# Mutating a nanobody against an antirestriction protein

The target, an antirestriction protein from an unclassified Cellvibrio (possibly one domain of it): MSTEVASTSSIVATVVPGHLRAATLPKKFPGIFLVFESLVYRYLEVFTDDYKGGYWEFVDLSNGGFYMSLNSNARFYLSIASNGFEGEMTADAASLVVNMFAIGQLANEHKTDYLIELYHLLREFVGEHPEANRILCAID

The starting binder, a 114-residue nanobody: QVQLVESGGGLVQAGGSLRLSCAASGSTSRILVTGWYRQAPGKQRELVAAINKEGRIEYADSVKGRFTLSRDNAKNTVYLQMNSLKPEDTAVYYCNVYLLESYWGQGTQVTVSS

A model of the two together, with the target as the first chain:
Amino acid sequence: MSTEVASTSSIVATVVPGHLRAATLPKKFPGIFLVFESLVYRYLEVFTDDYKGGYWEFVDLSNGGFYMSLNSNARFYLSIASNGFEGEMTADAASLVVNMFAIGQLANEHKTDYLIELYHLLREFVGEHPEANRILCAID
Amino acid sequence: QVQLVESGGGLVQAGGSLRLSCAASGSTSRILVTGWYRQAPGKQRELVAAINKEGRIEYADSVKGRFTLSRDNAKNTVYLQMNSLKPEDTAVYYCNVYLLESYWGQGTQVTVSS
Repeated sequence: MSTEVASTSSIVATVVPGHLRAATLPKKFPGIFLVFESLVYRYLEVFTDDYKGGYWEFVDLSNGGFYMSLNSNARFYLSIASNGFEGEMTADAASLVVNMFAIGQLANEHKTDYLIELYHLLREFVGEHPEANRILCAID
Repeated sequence: QVQLVESGGGLVQAGGSLRLSCAASGSTSRILVTGWYRQAPGKQRELVAAINKEGRIEYADSVKGRFTLSRDNAKNTVYLQMNSLKPEDTAVYYCNVYLLESYWGQGTQVTVSS
């Protein structure tokens, strides 16, 4: 008798409600949340001319991950000098790209297990995203 | 390239006040975050307070309500007003600016006697 192990789980993304926003970044990035937030914005400004500001949702992931997602229906053309990536993607995909860069940079600078874990948890979510291939190429 | 000049440290009795200043010069238009960190002997460096380009401020829980961060954009200077000082606040206080990498000042000693 063979035993088949089937384990499928989708990582659920939940937008943080408006009344909880103020406490969210300080809790997720204690002591560095202004730096994290500023890096996310700066990376998007560097990677595309299409970003003109906007409202960012805070997104909790059921696996313990987190990211900021620009609430926009626009598509963004990204150009990333460091790895040569060129391509168009949704605002949510572009958001994941810049969050991966920001968390990755902070993990490298601070070298905490927590930041390294956040990076990997977000990367797991990226792997389930409809634009996974585009995002993974942009961050490679 | 950014250069930082810190001032305002010193010795004070518990319950007293000090004001620290950090003046930035050089390529200051690219600064994303300016902040104060502190390090006591044998301890890790910790955030005290930071401010970003938009004026959003982060405080460490241990200093909320006692310390106030402010900025004079015309002078590229950030101030830390420290009130109700406790011996636990004794540390070297460092100014830091973050562009896509950190720049640090040399530090200013703050000593709070009981």

The site is mostly helical. It includes target loop residues Gly31 and Ile32, a helical stretch from Phe33 to Val46, and another bearing Gln105, Leu106 and Glu109. Initially, the binder's CDR1 meets target Leu34, Val35, Ser38 and Arg42, CDR2 sits around Gly31 to Glu37, and CDR3 spans Val35, Leu39, Arg42, Gln105 and Glu109.

Numbering runs sequentially along each chain, without an antibody scheme. Every structure, gain, loss and neutral effect here is computed rather than measured.

## L100R

Is the L100R design worth synthesizing if the goal is tighter binding?

Result: Likely yes. It is predicted to bind better and becomes the running best.

In CDR3, binder Leu100 rests against target Arg42, and its backbone hydrogen-bonds to target Gln105. Arginine keeps the bond, loses the packing and brings a positive charge near another, so the contacts do not explain the gain.

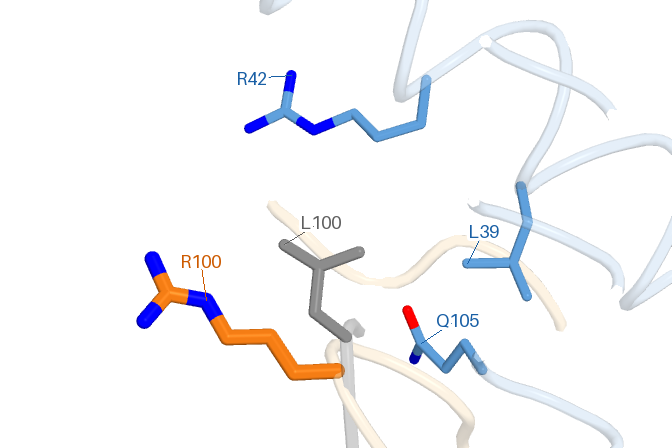
L100R beside target Leu39, Arg42 and Gln105, with the old side chain gray, the new one orange and target residues blue. In every panel, a dashed line is a polar contact in that particular model; the text follows the consensus of the predictions, so the two can differ.

## K53S

Does K53S give the target a stronger partner than the running best?

Result: No, the prediction is a roughly equivalent one, and Lys53 stays.

Neither side chain at this CDR2 position touches the target consistently, which probably explains the tolerance. A backbone hydrogen bond appears between binder Arg30 and target Arg42, without evident benefit.

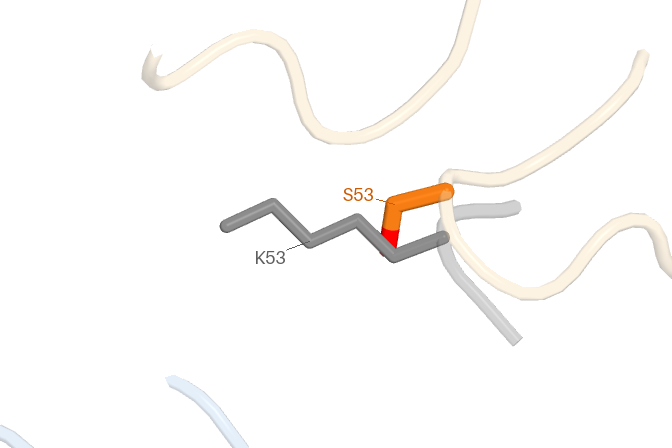
K53S, with no target residue near enough to draw.

## V33W

Is the V33W design likely to gain or lose affinity?

Result: It is predicted to lose a great deal, so Val33 stays.

Binder Val33, in CDR1, nestles against target Leu34 and Val35. With tryptophan, the nanobody cannot be placed reliably on the target. The large ring plausibly overfills this hydrophobic contact.

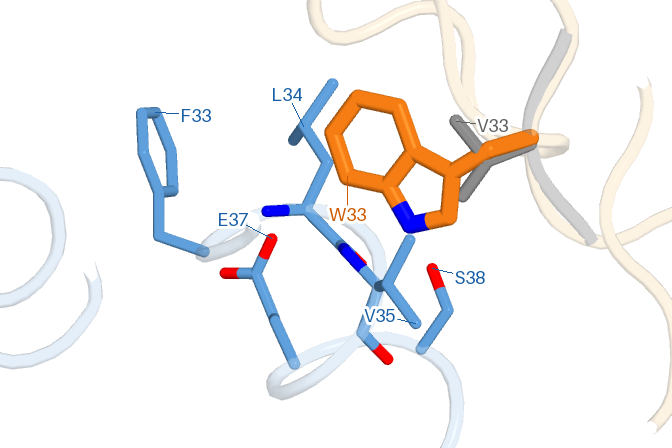
V33W laid onto the earlier design's pose, near target Leu34, Val35 and Ser38.

## L32R

Does L32R leave binding unchanged?

Result: No, predicted binding falls sharply, and the mutation is dropped.

Binder Leu32, in CDR1, lies against target Ser38 and Arg42. The arginine design has no dependable bound structure. Replacing a compact hydrophobic group with a long cation beside target Arg42 may cost packing and add repulsion.

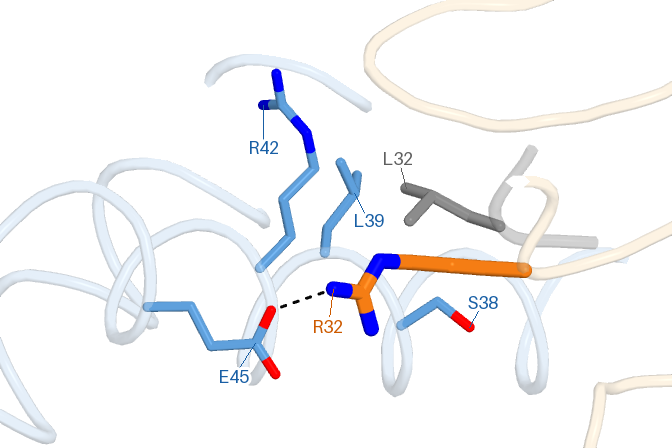
L32R with target Ser38, Leu39, Arg42 and Glu45.

## V33P

Is V33P worth making for tighter binding?

Result: No, it is expected to bind far worse. The running best stands.

Valine's contact with target Leu34 and Val35 gives way to an uncertain binding mode. Proline is similar in size, but it restricts the backbone and lacks an amide hydrogen, so it may distort CDR1.

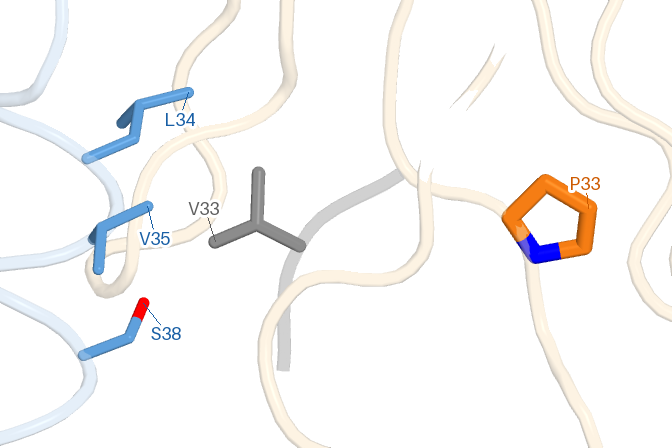
V33P laid onto the earlier design's pose, beside target Leu34, Val35 and Ser38.

## V33L

Does V33L make a stronger partner than the running best?

Result: No, a much weaker one is predicted, and valine is kept.

Leucine is hydrophobic too, yet this design finds no convincing position on the target. With tryptophan and proline also failing, the surface at target Leu34 and Val35 seems to suit valine's particular short, beta-branched shape.

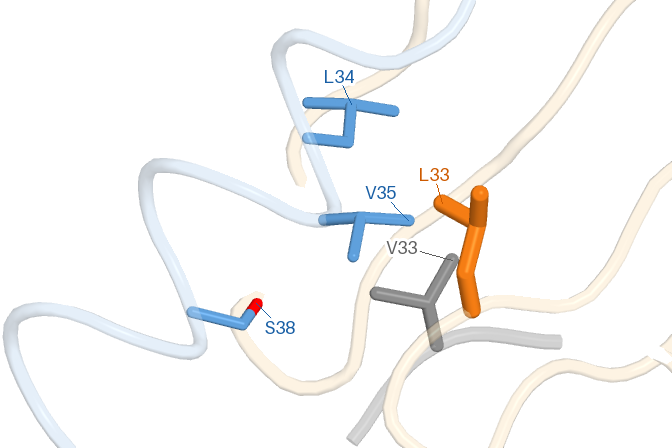
V33L next to target Leu34, Val35 and Ser38.

## Y98F

Should Y98F be expected to gain or lose affinity?

Result: A large loss is expected, so Tyr98 remains.

Binder Tyr98, in CDR3, contacts target Val35, Leu39 and Glu109 and hydrogen-bonds to Gln105 and Glu109. Phenylalanine removes only the hydroxyl, yet the modelled complex becomes unreliable. This suggests that the polar tip helps anchor the ring.

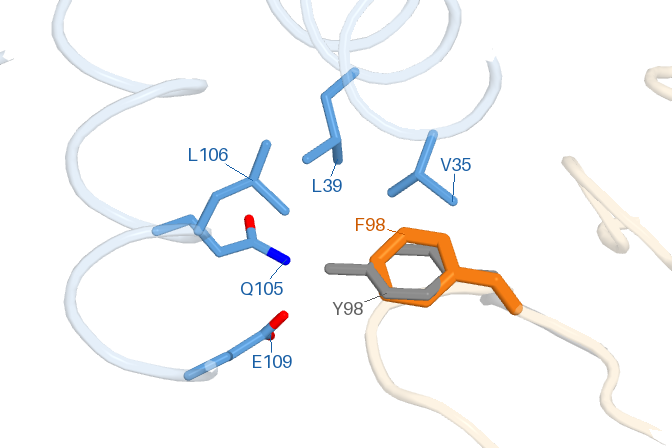
Y98F among target Val35, Leu39, Gln105, Leu106 and Glu109.

## R100I

Does binding stay the same with R100I?

Result: No, computed binding goes up, and this design becomes the running best.

Binder Arg100 offers only its backbone hydrogen bond to target Gln105. Isoleucine keeps that bond and adds packing against target Arg42 and Tyr43, whose aliphatic stem and aromatic ring can suit a hydrophobic neighbor. This apparently outweighs losses elsewhere: binder Val33 leaves target Leu34, and binder Tyr98 gives up its bond to target Gln105.

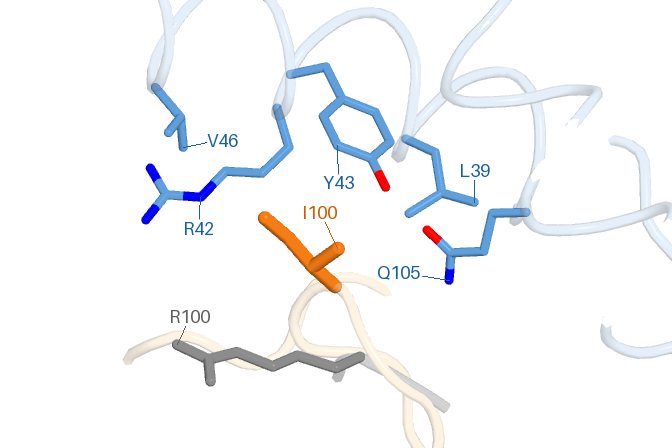
R100I with target Leu39, Arg42, Tyr43, Val46 and Gln105.

## Y98R

Would Y98R be worth synthesizing to tighten binding?

Result: No, modelled binding is far worse, and the mutation is set aside.

Tyrosine lies against target Val35, Leu39 and Glu109 and still hydrogen-bonds to Glu109. Arginine could in principle pair with that glutamate, but no trustworthy complex emerges. A complementary charge seems a poor substitute for a ring bearing a hydroxyl.

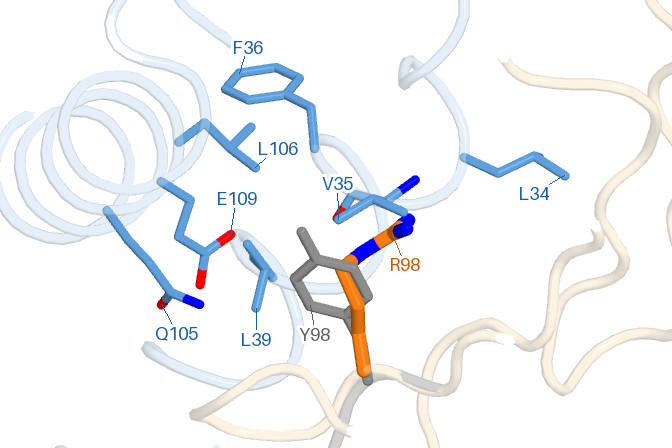
Y98R laid onto the earlier design's pose, near target Val35, Leu39, Gln105 and Glu109.

## A50Q

Is A50Q likely to raise or lower affinity?

Result: It is predicted to lower it greatly, so Ala50 stays.

Binder Ala50, in CDR2, only grazes target Leu34. With glutamine, the nanobody's placement becomes doubtful. A light contact need not mean spare room, and a longer polar side chain may crowd this hydrophobic spot.

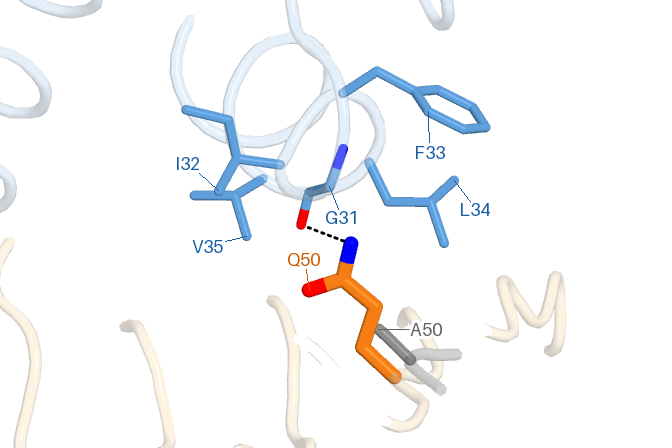
A50Q beside target residues Gly31 through Val35.

## E58F

Does E58F leave binding where it is?

Result: No, computed binding drops steeply. The running best is unchanged.

Binder Glu58, in CDR2, hydrogen-bonds to the backbone of target Gly31 and touches Gly31, Phe33 and Leu34. The phenylalanine design yields no credible bound arrangement. Its ring may be too bulky and nonpolar for this junction of loop and helix.

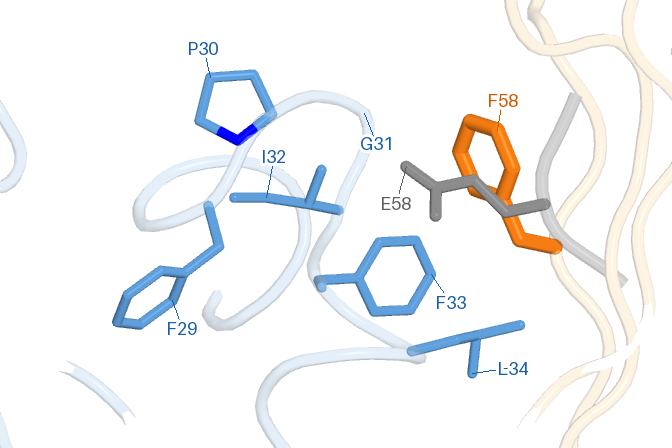
E58F alongside target residues Phe29 through Leu34.

## Y98N

Does the target get a stronger partner with Y98N?

Result: No, a far weaker one is predicted, and tyrosine is retained.

Asparagine still touches target Val35 but loses Leu39 and Glu109, including the hydrogen bond. Binder Ser102 gains a bond to target Glu109, which does not rescue the design. Together, the replacements at position 98 suggest that both tyrosine's ring and its hydroxyl matter.

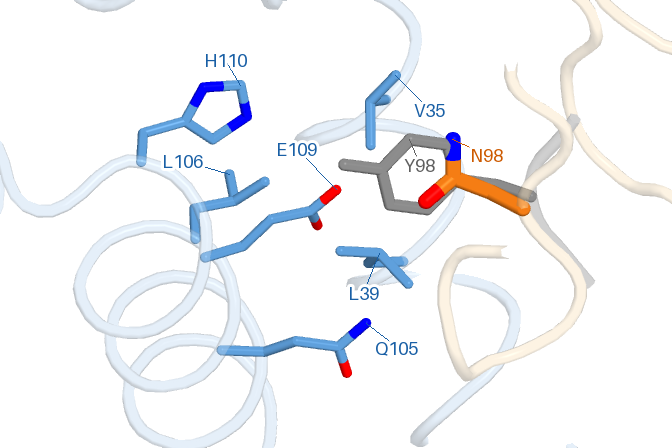
Y98N with target Val35, Leu39, Leu106 and Glu109.

## E58D

Is the E58D design worth making if tighter binding is the aim?

Result: Likely yes. It is predicted to bind far better and becomes the running best.

Aspartate keeps the negative charge on a shorter side chain. It stays against target Phe33 and Leu34 but loses Gly31, hydrogen bond included. Meanwhile, binder Val33 and Asn52 pick up contact with target Leu34, and binder Arg56 settles against target Phe33 while losing its salt bridge to target Glu37. The shorter acid may let CDR2 sit more snugly on the hydrophobic patch, more than repaying the lost polar interactions.

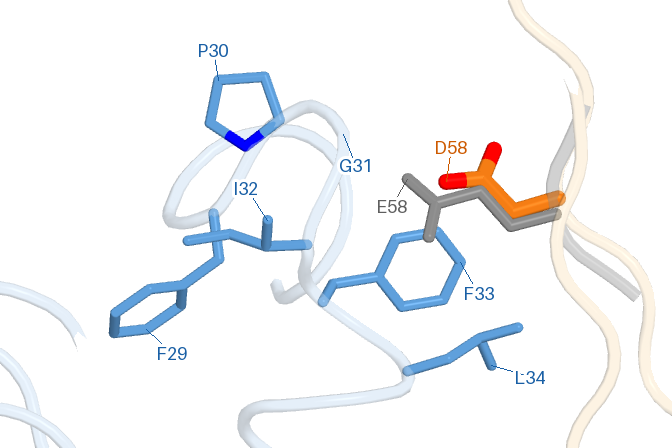
E58D near target Gly31, Ile32, Phe33 and Leu34.

## S102G

Is the S102G design likely to gain or lose affinity?

Result: A heavy loss is predicted, so Ser102 stays.

Binder Ser102, in CDR3, only brushes target Glu109, yet glycine leaves the binding mode unresolved. So faint a contact hardly explains the loss. Glycine's flexibility might loosen the loop that presents binder Tyr98 and Ile100.

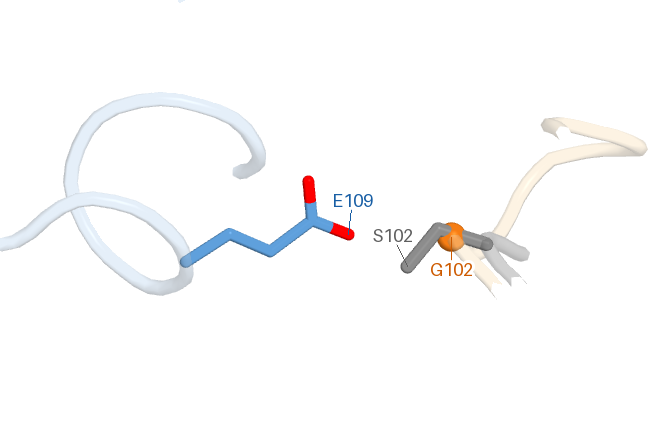
S102G beside target Glu109.

## L32F

Is binding unaffected by L32F?

Result: No, modelled binding goes down substantially, and leucine is kept.

Phenylalanine preserves leucine's contacts with target Ser38 and Arg42 and adds Leu39, so the contacts alone do not account for the decline. Since arginine also fails here, a side chain larger than leucine may fit poorly against the helix.

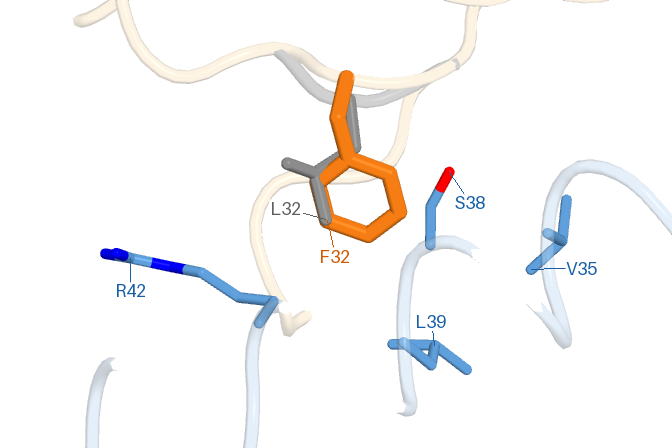
L32F with target Val35, Ser38, Leu39 and Arg42.

## R30G

Does R30G offer the target a stronger partner than the running best?

Result: No, its predicted binding is about the same, and Arg30 stays.

Binder Arg30, in CDR1, sits near the similarly charged target Arg42. Glycine removes that pairing and makes no lasting contact. The repulsion may be weak, or its relief may be offset by a more flexible loop.

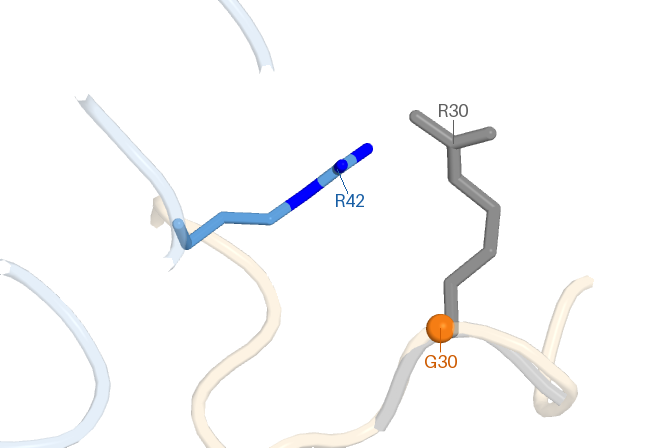
R30G near target Arg42.

## R56L

Does R56L merit synthesis for tighter binding?

Result: No, it is expected to bind much worse and is not carried forward.

Binder Arg56, in CDR2, lies against target Phe33 and Leu34, whereas leucine reaches only Leu34. The salt bridge to target Glu37 is already absent from the running best, so the likelier cause is the lost Phe33 contact. Arginine's length and flat, charged tip can suit an aromatic ring.

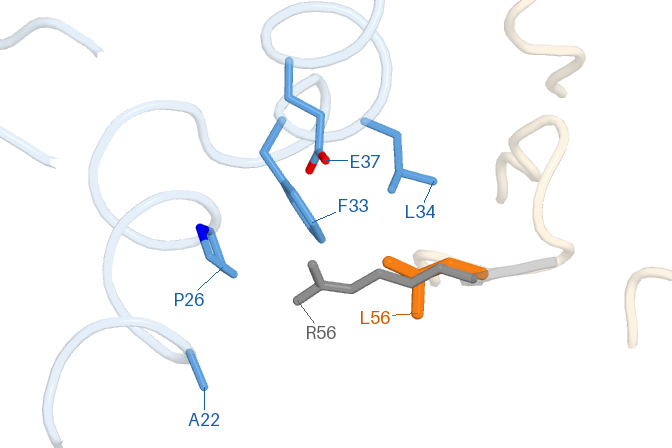
R56L with target Ala22, Pro26, Phe33, Leu34 and Glu37.

## E58D/L100I

The best design overall: QVQLVESGGGLVQAGGSLRLSCAASGSTSRILVTGWYRQAPGKQRELVAAINKEGRIDYADSVKGRFTLSRDNAKNTVYLQMNSLKPEDTAVYYCNVYLIESYWGQGTQVTVSS

It differs from the start by E58D/L100I, with position 100 passing through arginine on the way. It is predicted to bind far better than the starting nanobody, and its interface is modelled with confidence.

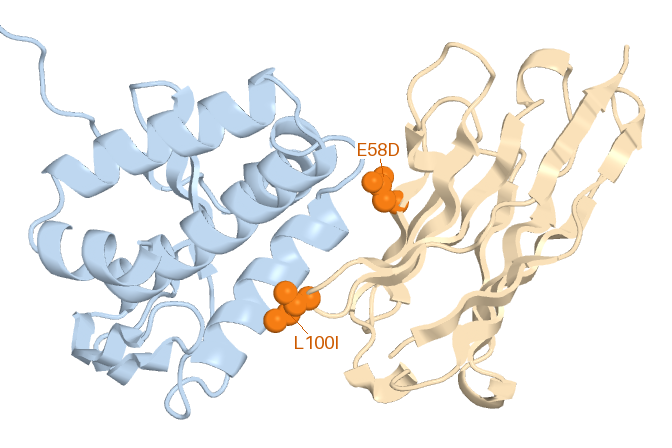
The whole final complex, with the target pale blue, the binder pale orange and the E58D/L100I side chains as orange spheres.

## What this target wants from a binder

The predictions favor close packing around target Phe33, Leu34 and Val35. The binder supplies this with valine at 33, a long arginine at 56 and a short acid, aspartate, at 58. Binder Asn52 and framework Leu47 also touch the target, at Leu34 and Gly31 respectively, though neither is tested by mutation.

Across the helices, the predictions favor tyrosine at binder position 98, with its ring against target Val35, Leu39 and Leu106 and a hydrogen bond to Glu109. They also favor hydrophobic isoleucine at 100, against target Arg42 and Tyr43 with its backbone bonded to Gln105, and leucine at 32, against target Ser38 and Arg42.

On the binder, they disfavor extra bulk at 32, 33 and 50, proline at 33, leucine at 56, phenylalanine at 58, glycine at 102, and loss of either the ring or the hydroxyl at 98. The mutations tried at 30 and 53 matter little. Overall, the predictions favor precise fit, and neither an extra contact nor an extra hydrogen bond guarantees a gain.